The target was Cas2 from Spirochaetota, a CRISPR-associated endoribonuclease, and the binder was an 89-residue miniprotein.

Target sequence, possibly one domain of the protein: MFISVVYDVVSTDSKKKISDVLKQFGLKKIMDTLYESYDFPVGKLGNLKKDISNELDMDDKLRIYQYPLESKFKVSYIEEKKWKRLSVEI

Starting binder sequence: SFLELYDLAVEQFINVLKQIKRGGVKAAGRLFAYEEDNKTVFKFRFFFEDGKVLEVVATAEEIKNKTFRFDPKTRKVYIGDKEVPLIVQ

The two are predicted to dock like this:
């Protein structure tokens, strides 16, 4: 599936660690805080989320957008180090 | 922040995709971002059932400040008062 990961992290240390995690999972850097994968394996999404949450602080924000969806658009996001999900009907 | 800008781009993208669907047209879409001349640019790509592809290119200013509209009769997108140049496959 196509996914995009965008984030706003406070510390330089967390920013580097998130970058390294995303690269480990095969995402390509598009911009400073935007990474994309055209062919991300669905079965690895849980592991990606776990590794991301280990590197973030309480004030850090991150979004995972999952594409393409004809009827639903799925977002995974982290607030206060807790993963949440949102499905947007189209 | 860039995250906030990206979130706005997703909102505009979803809004256009909803307008396409409301117009009775089936499509899938993807949102892309890239840098051009050190400025963030967003691209909406819509895939129609007949194999046609519509691409909408928008600046960060347009994402923040303009209304995106889809006309189902012509399959054109407008950003504010401007007709978007089409890239058709």

The site was a face of the target's beta strands and their adjoining loops. It offered hydrophobic and aromatic side chains, including V6, M31, L34, Y65, Y67 and F73, with the charged D8, K61 and R63 alongside. The binder met it mainly with its first helix and first strand.

All structures and binding effects described here came from computation, not experiment. Each candidate was made from the baseline, meaning the best design up to that point, and compared with it. Substitutions always refer to the binder.

The first candidate carried L3Y+V10T. Binder L3 lay against target V6, D8, K61 and R63, and V10 against target Y65 and F73. The pair was predicted to be tolerated, with no real change, and the baseline stayed. The tyrosine also reached target Y7 and L62 and hydrogen-bonded to R63, while threonine, similar in shape to valine, kept the same partners. Extra contacts had not added up to a better design.

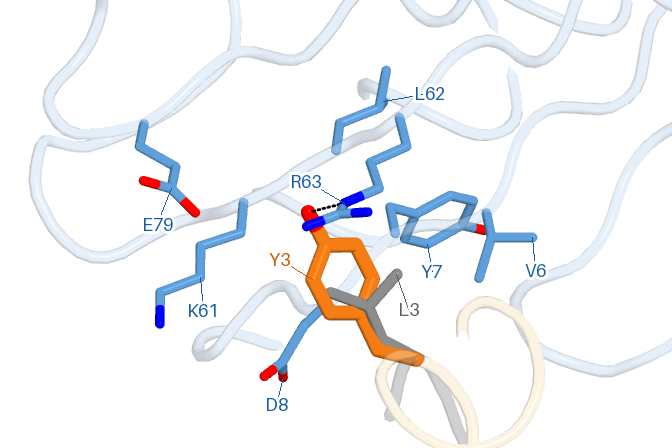
L3Y is shown with target V6, D8, K61 and R63, with the old side chain gray, the new one orange and target residues blue. Dashes in these pictures mark polar contacts in a single prediction; the text follows the consensus of the predictions, so the two can differ.

In L17K+K21S+L31K, binder L17 and K21 had both touched target I90, with K21 also hydrogen-bonding to its backbone, and L31 had rested on target Y67. The combination was predicted to diminish binding and was set aside. No reliable bound arrangement emerged. Replacing two leucines with charged residues and shortening the lysine may have weakened these contacts.

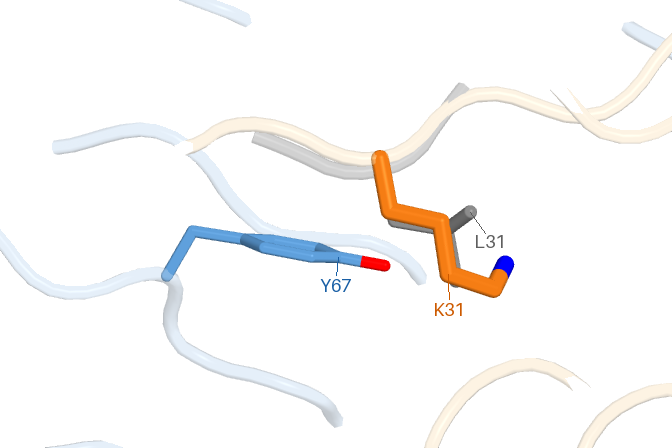
L31K is shown beside target Y67.

Next came L3H+D7P+F32L. Besides L3, this altered binder D7, which formed a salt bridge with target R63 and a hydrogen bond with Y65, and binder F32, which covered target F2 and Y38. The prediction was severely damaging, and the binder could not be placed with confidence. Proline was a plausible culprit, since it removes the charge and disrupts helical hydrogen bonding, but it was not tested alone.

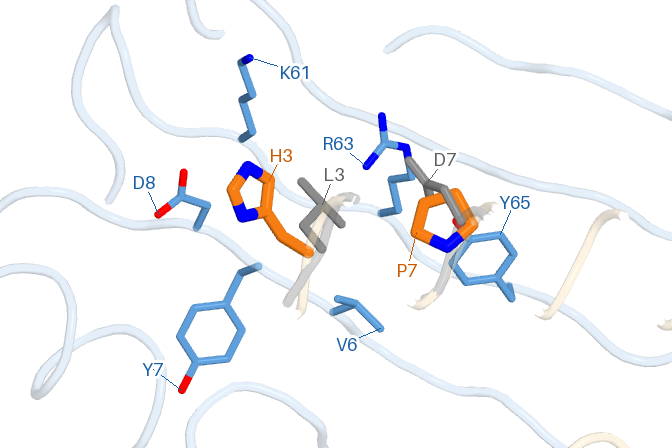
L3H and D7P are shown with target D8, K61, R63 and Y65.

L3A+L31F changed the binder leucines that met the target's V6 patch and its Y67, respectively. Predicted binding was greatly diminished, and the complex was too uncertain to read contacts from. Alanine may have left a gap, or phenylalanine may have crowded its surroundings.

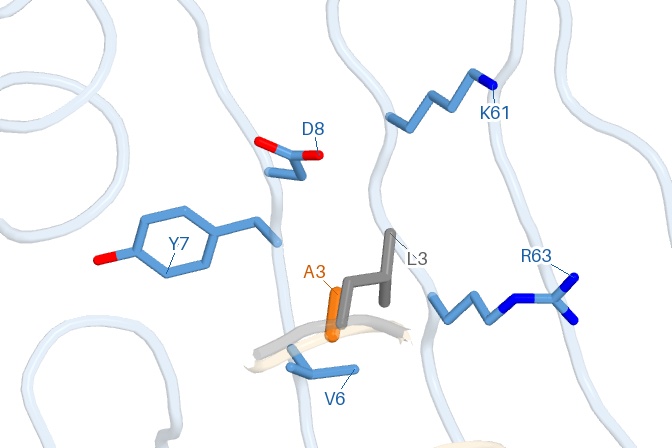
L3A is shown with target V6, D8, K61 and R63.

V10L+F13R addressed the binder residues lying on the target's aromatic cluster, V10 on Y65 and F73, and F13 on Y67. This candidate was predicted to be highly damaging and gave no dependable binding geometry. Leucine might have fitted the valine's space poorly, and arginine put a flexible, charged group where two rings had met.

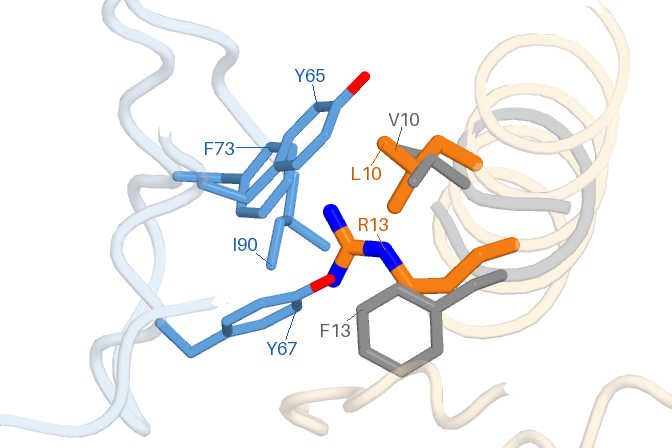
V10L and F13R are shown with target Y65, Y67 and F73.

Y6L+K18V followed. Binder Y6 hydrogen-bonded to target S4 and nestled among V6, L34 and Y65, whereas binder K18 only grazed target E89 and I90. The pair was predicted to diminish binding sharply, leaving the binder's position unresolved. Loss of the tyrosine seemed the likelier cause, because leucine supplies neither its ring nor its hydroxyl.

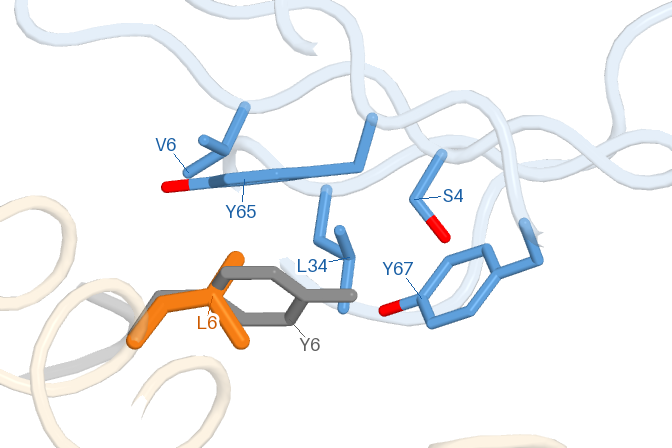
Y6L is shown with target S4, V6, L34 and Y65.

In S1P+F2L+A33Q, binder F2 had sat against target V6, M31 and L34. Binder S1 had merely brushed target D8, and A33 had brushed target I30, M31, L34 and E36. The set was predicted to be very damaging, and no trustworthy complex was obtained. Leucine may have covered too little of the hydrophobic patch, or glutamine may have needed more room than alanine left.

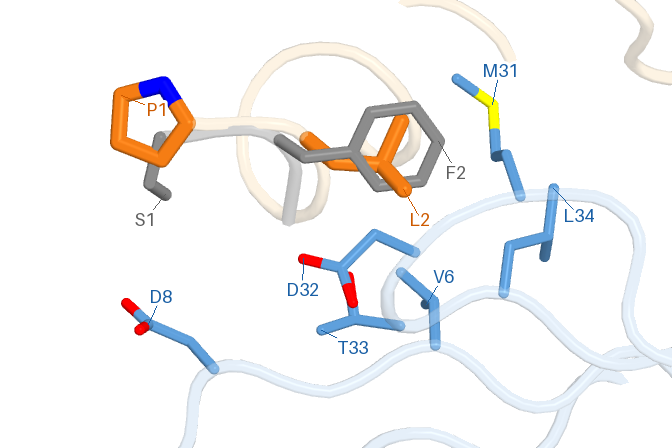
F2L and S1P are shown with target V6, D8, M31 and L34.

Y6D+L31V replaced the binder tyrosine next to target S4 and the leucine on target Y67. It was predicted to diminish binding heavily, again without a well-defined placement. Aspartate would bring a charge into largely nonpolar surroundings, which is usually costly, although the valine may also have contributed.

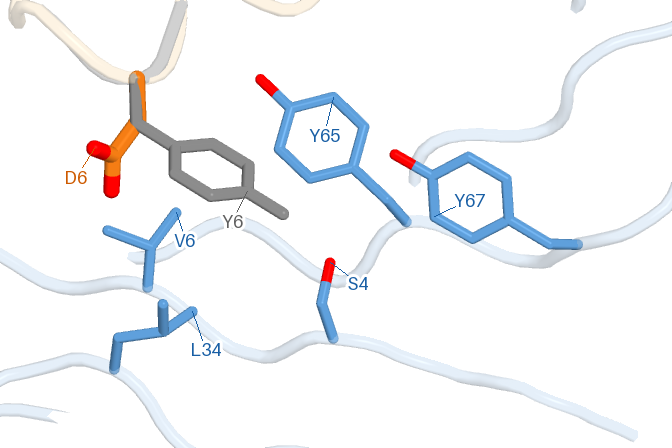
Y6D is laid onto the earlier design's pose, with target S4, V6, L34 and Y65.

With I14M+E35D, the original binder residues were an isoleucine touching target F73 and a glutamate touching target M31. The substitutions were predicted to be tolerated, without advantage, so the baseline was unchanged. Methionine kept F73 and extended to target V88 and I90, and aspartate still met M31. Each preserved the general chemistry of its position, which probably explained the neutral result.

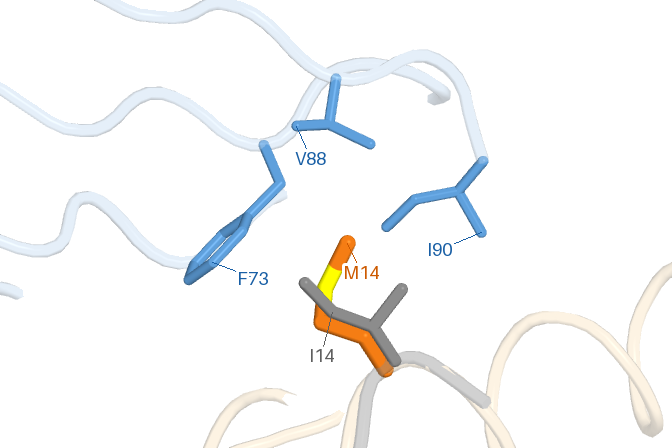
I14M is shown with target F73, V88 and I90.

The next candidate was I14L+K21R+A28E. Binder I14 touched target F73, K21 held target I90, and A28 had no lasting partner. The combination was predicted to boost binding greatly and became the baseline. L14 stayed on F73. R21 still lay against I90 but now hydrogen-bonded to the backbone of target E70, while E28 touched target L69 and hydrogen-bonded to its backbone. Binder R30 also gained target Y67, and L17 lost I90. The long polar side chains appeared to fasten a target loop through its backbone, though no single substitution could be credited.

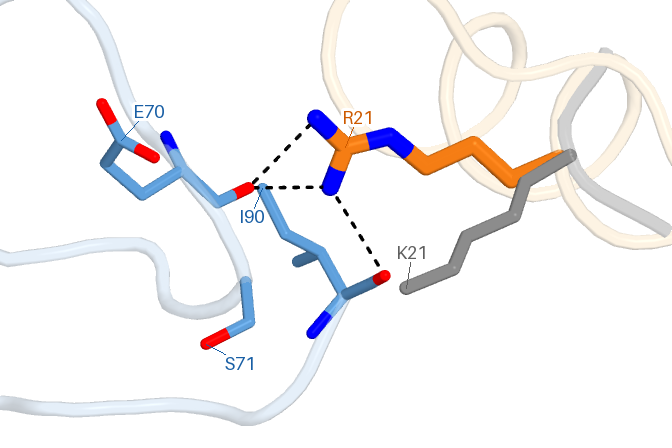
K21R is shown with target E70, S71 and I90.

F32M+N38G altered the binder ring on target F2 and Y38, together with a loop residue that made no regular contact. It was predicted to be advantageous and was carried forward as the new baseline. M32 kept both partners, and the backbone of binder A33 gained a hydrogen bond to target E36, although E28 no longer lay against L69. Flexible methionine may have let the strand settle, or glycine, which made no contact either, may have eased the loop.

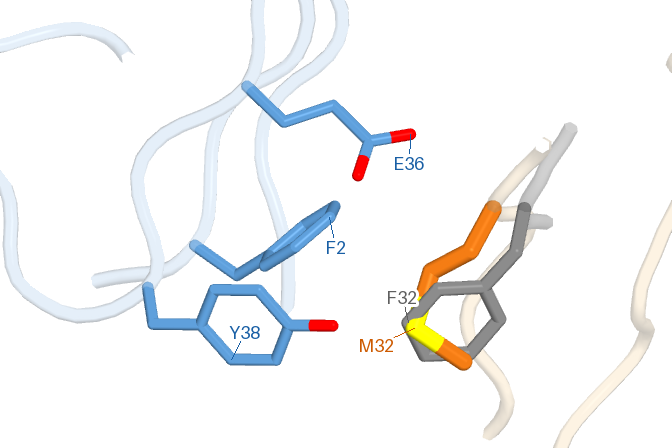
F32M is shown with target F2, E36 and Y38.

L31P+F47V+E49D was built on that design, in which binder L31 only skimmed target F2 and Y67, and F47 and E49 had no stable target partners. Binding was predicted to diminish, and the candidate was dropped. P31 lay against Y67, but binder F13 lost that residue, and E28 lost target P68 and its hydrogen bond to L69. Proline lacks a backbone NH and may have distorted the strand.

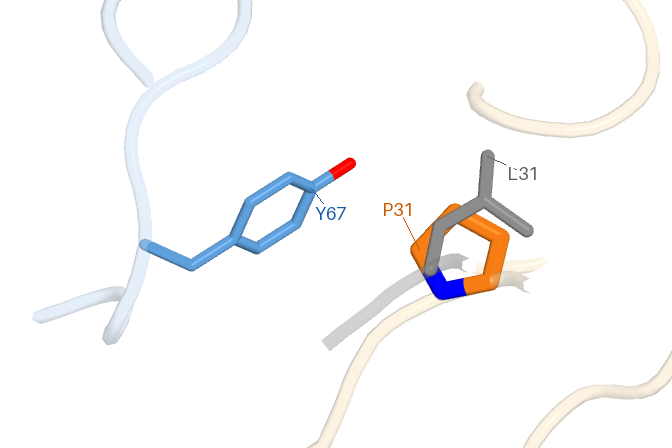
L31P is shown next to target Y67.

L31P+P85S paired the same strand substitution with one at a binder loop position that did not engage the target. This too was predicted to be damaging. P31 again met target Y67, while binder E28 lost its hydrogen bond to the E70 backbone and M32 lost target F2 and Y38. Losses on both sides of the proline were consistent with a disturbed strand.

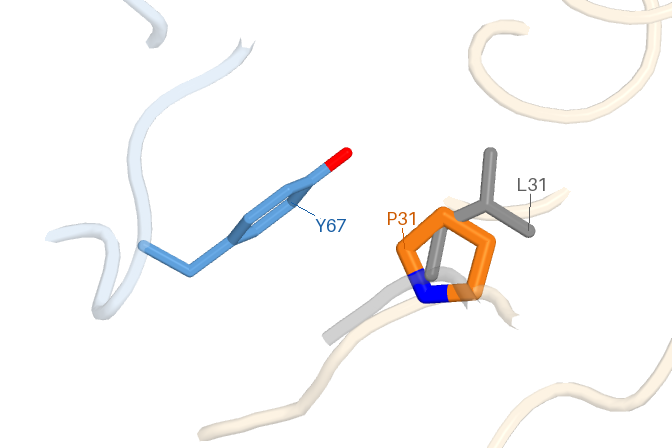
Target Y67 is drawn with the L31P substitution.

F2L+R21K+E28A changed the binder phenylalanine on target V6, M31 and L34, and restored two starting residues. R21 had been bonded to the target's E70 backbone, and E28 to the backbones of L69 and E70, while also touching P68. The candidate was predicted to diminish binding. L2 no longer reached L34, K21 retained only I90, and A28 scarcely met L69. Both the smaller hydrophobic side chain and the lost loop bonds could have mattered.

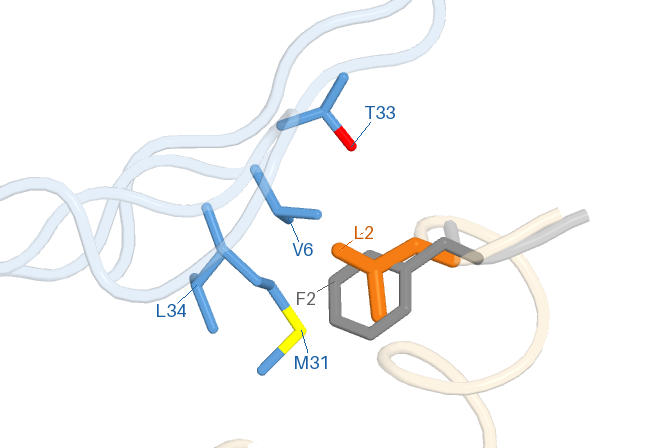
F2L is shown with target V6, M31 and L34.

In L31P+K52S, the binder leucine that skimmed target F2 and Y67 was replaced along with a third-strand lysine that had no consistent target contact. The pair was predicted to be strongly damaging. P31 touched Y67, but binder F13 lost both Y67 and L69, and E28 lost P68. The proline may again have shifted its neighbours, while S52 made no contact that clarified its role.

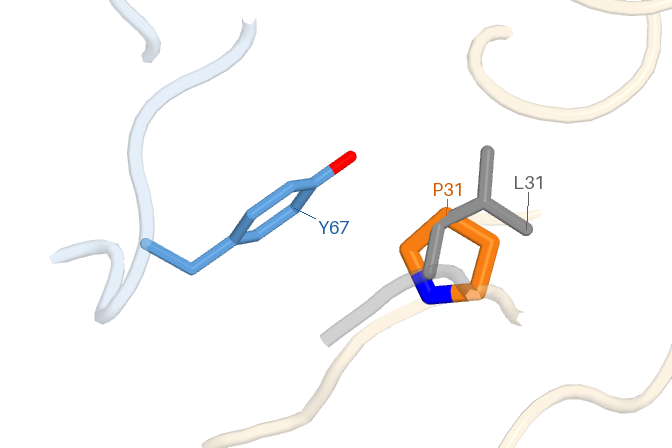
The L31P position is shown against target Y67.

V10L+F13A+A33S involved binder V10 on target Y65 and F73, F13 on target Y67 and L69, and A33 with its backbone bond to target E36. Predicted binding diminished steeply. L10 added L69, but A13 hardly reached the target and S33 lost the E36 bond. Binder R21 and E28 also lost their bonds to target E70 and L69, respectively. Removing the ring probably left a gap that the larger leucine could not make good.

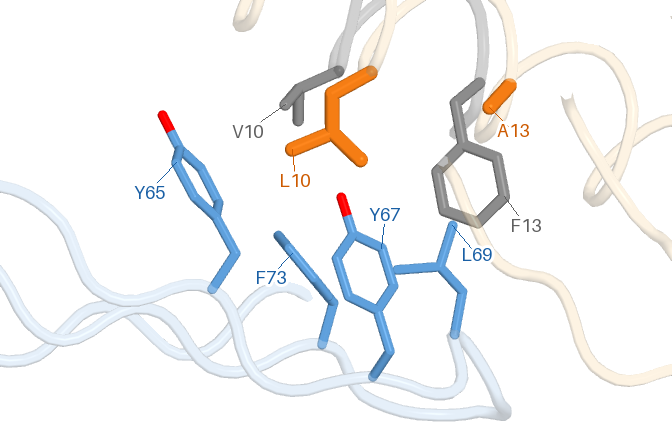
V10L and F13A are shown with target Y65, Y67, L69 and F73.

L31P+V84S combined the change at the lightly engaged binder leucine with one at a loop valine that had no steady partner on the target. It was predicted to be severely damaging. Although P31 met target Y67, binder E28 lost P68 and its bonds to the L69 and E70 backbones. Every L31P candidate had loosened E28 and fared worse, which implicated the proline, but the contacts did not clearly explain the differing severity.

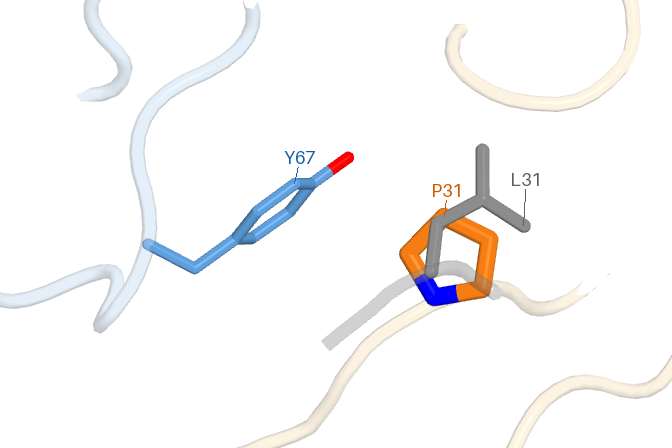
L31P is drawn alongside target Y67.

L3I+E28A replaced the binder leucine among target V6, D8, K61 and R63, and the glutamate holding the target's P68–E70 loop. The pair was predicted to diminish binding. I3 kept all the leucine's partners and added target Y7, whereas A28 lost hold of the loop. This pointed to the glutamate as the more important loss, without isolating it.

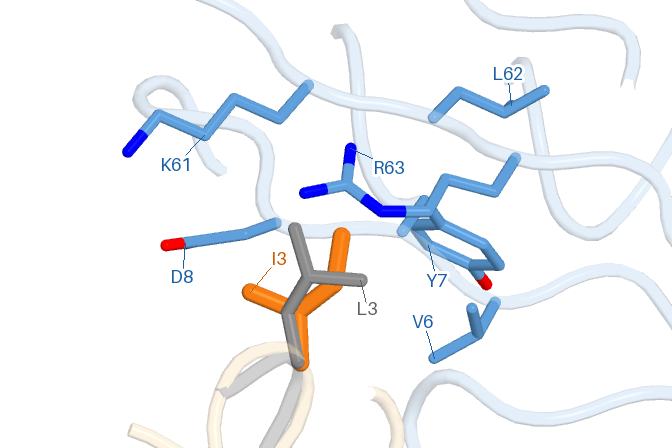
L3I is shown with target V6, Y7, D8, K61 and R63.

F2W+D7F+A33I enlarged binder F2 on the target's V6, M31 and L34 patch, D7 in its salt bridge with target R63, and A33 beside target E36. The set was predicted to be extremely damaging, and no credible bound structure resulted. Phenylalanine could not form the salt bridge, and the added bulk may have kept the surfaces apart.

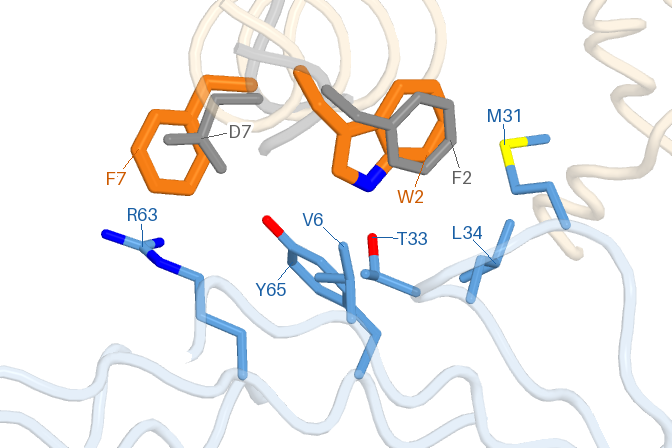
F2W and D7F are shown with target V6, M31, L34, R63 and Y65.

The best design overall was therefore the starting binder with I14L+K21R+A28E+F32M+N38G. It was predicted to bind far better than the start, and its interface was modelled with confidence.

Final binder sequence: SFLELYDLAVEQFLNVLKQIRRGGVKAEGRLMAYEEDGKTVFKFRFFFEDGKVLEVVATAEEIKNKTFRFDPKTRKVYIGDKEVPLIVQ

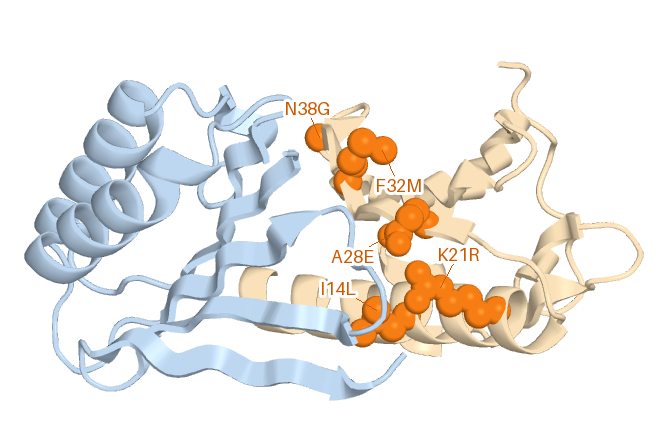
The final complex is shown with the target pale blue, the binder pale orange and the side chains that differ from the start as orange spheres.

The predictions favored a binder helix that laid hydrophobic side chains across the target's strands: phenylalanine at position 2 for target V6, M31 and L34, tyrosine at 6 for those strands and a hydrogen bond to S4, and phenylalanine at 13 for Y67 and L69. Binder position 10 suited a compact, branched residue and 14 an aliphatic one, both meeting target F73. Position 3 accepted leucine or tyrosine, and aspartate at 7 complemented target R63.

Around that core, the predictions favored binder R21 and E28 bonding to the target's loop backbone at L69 and E70, M32 on target F2 and Y38 together with G38 in the binder's loop, and a small alanine at 33 near target E36. They disfavored candidates with proline in the contacting helix or strand, smaller or charged replacements for the helix's aromatic residues, or added bulk at 10 and 33. Because substitutions always came in groups, these preferences were firmer as a pattern than as verdicts on single residues.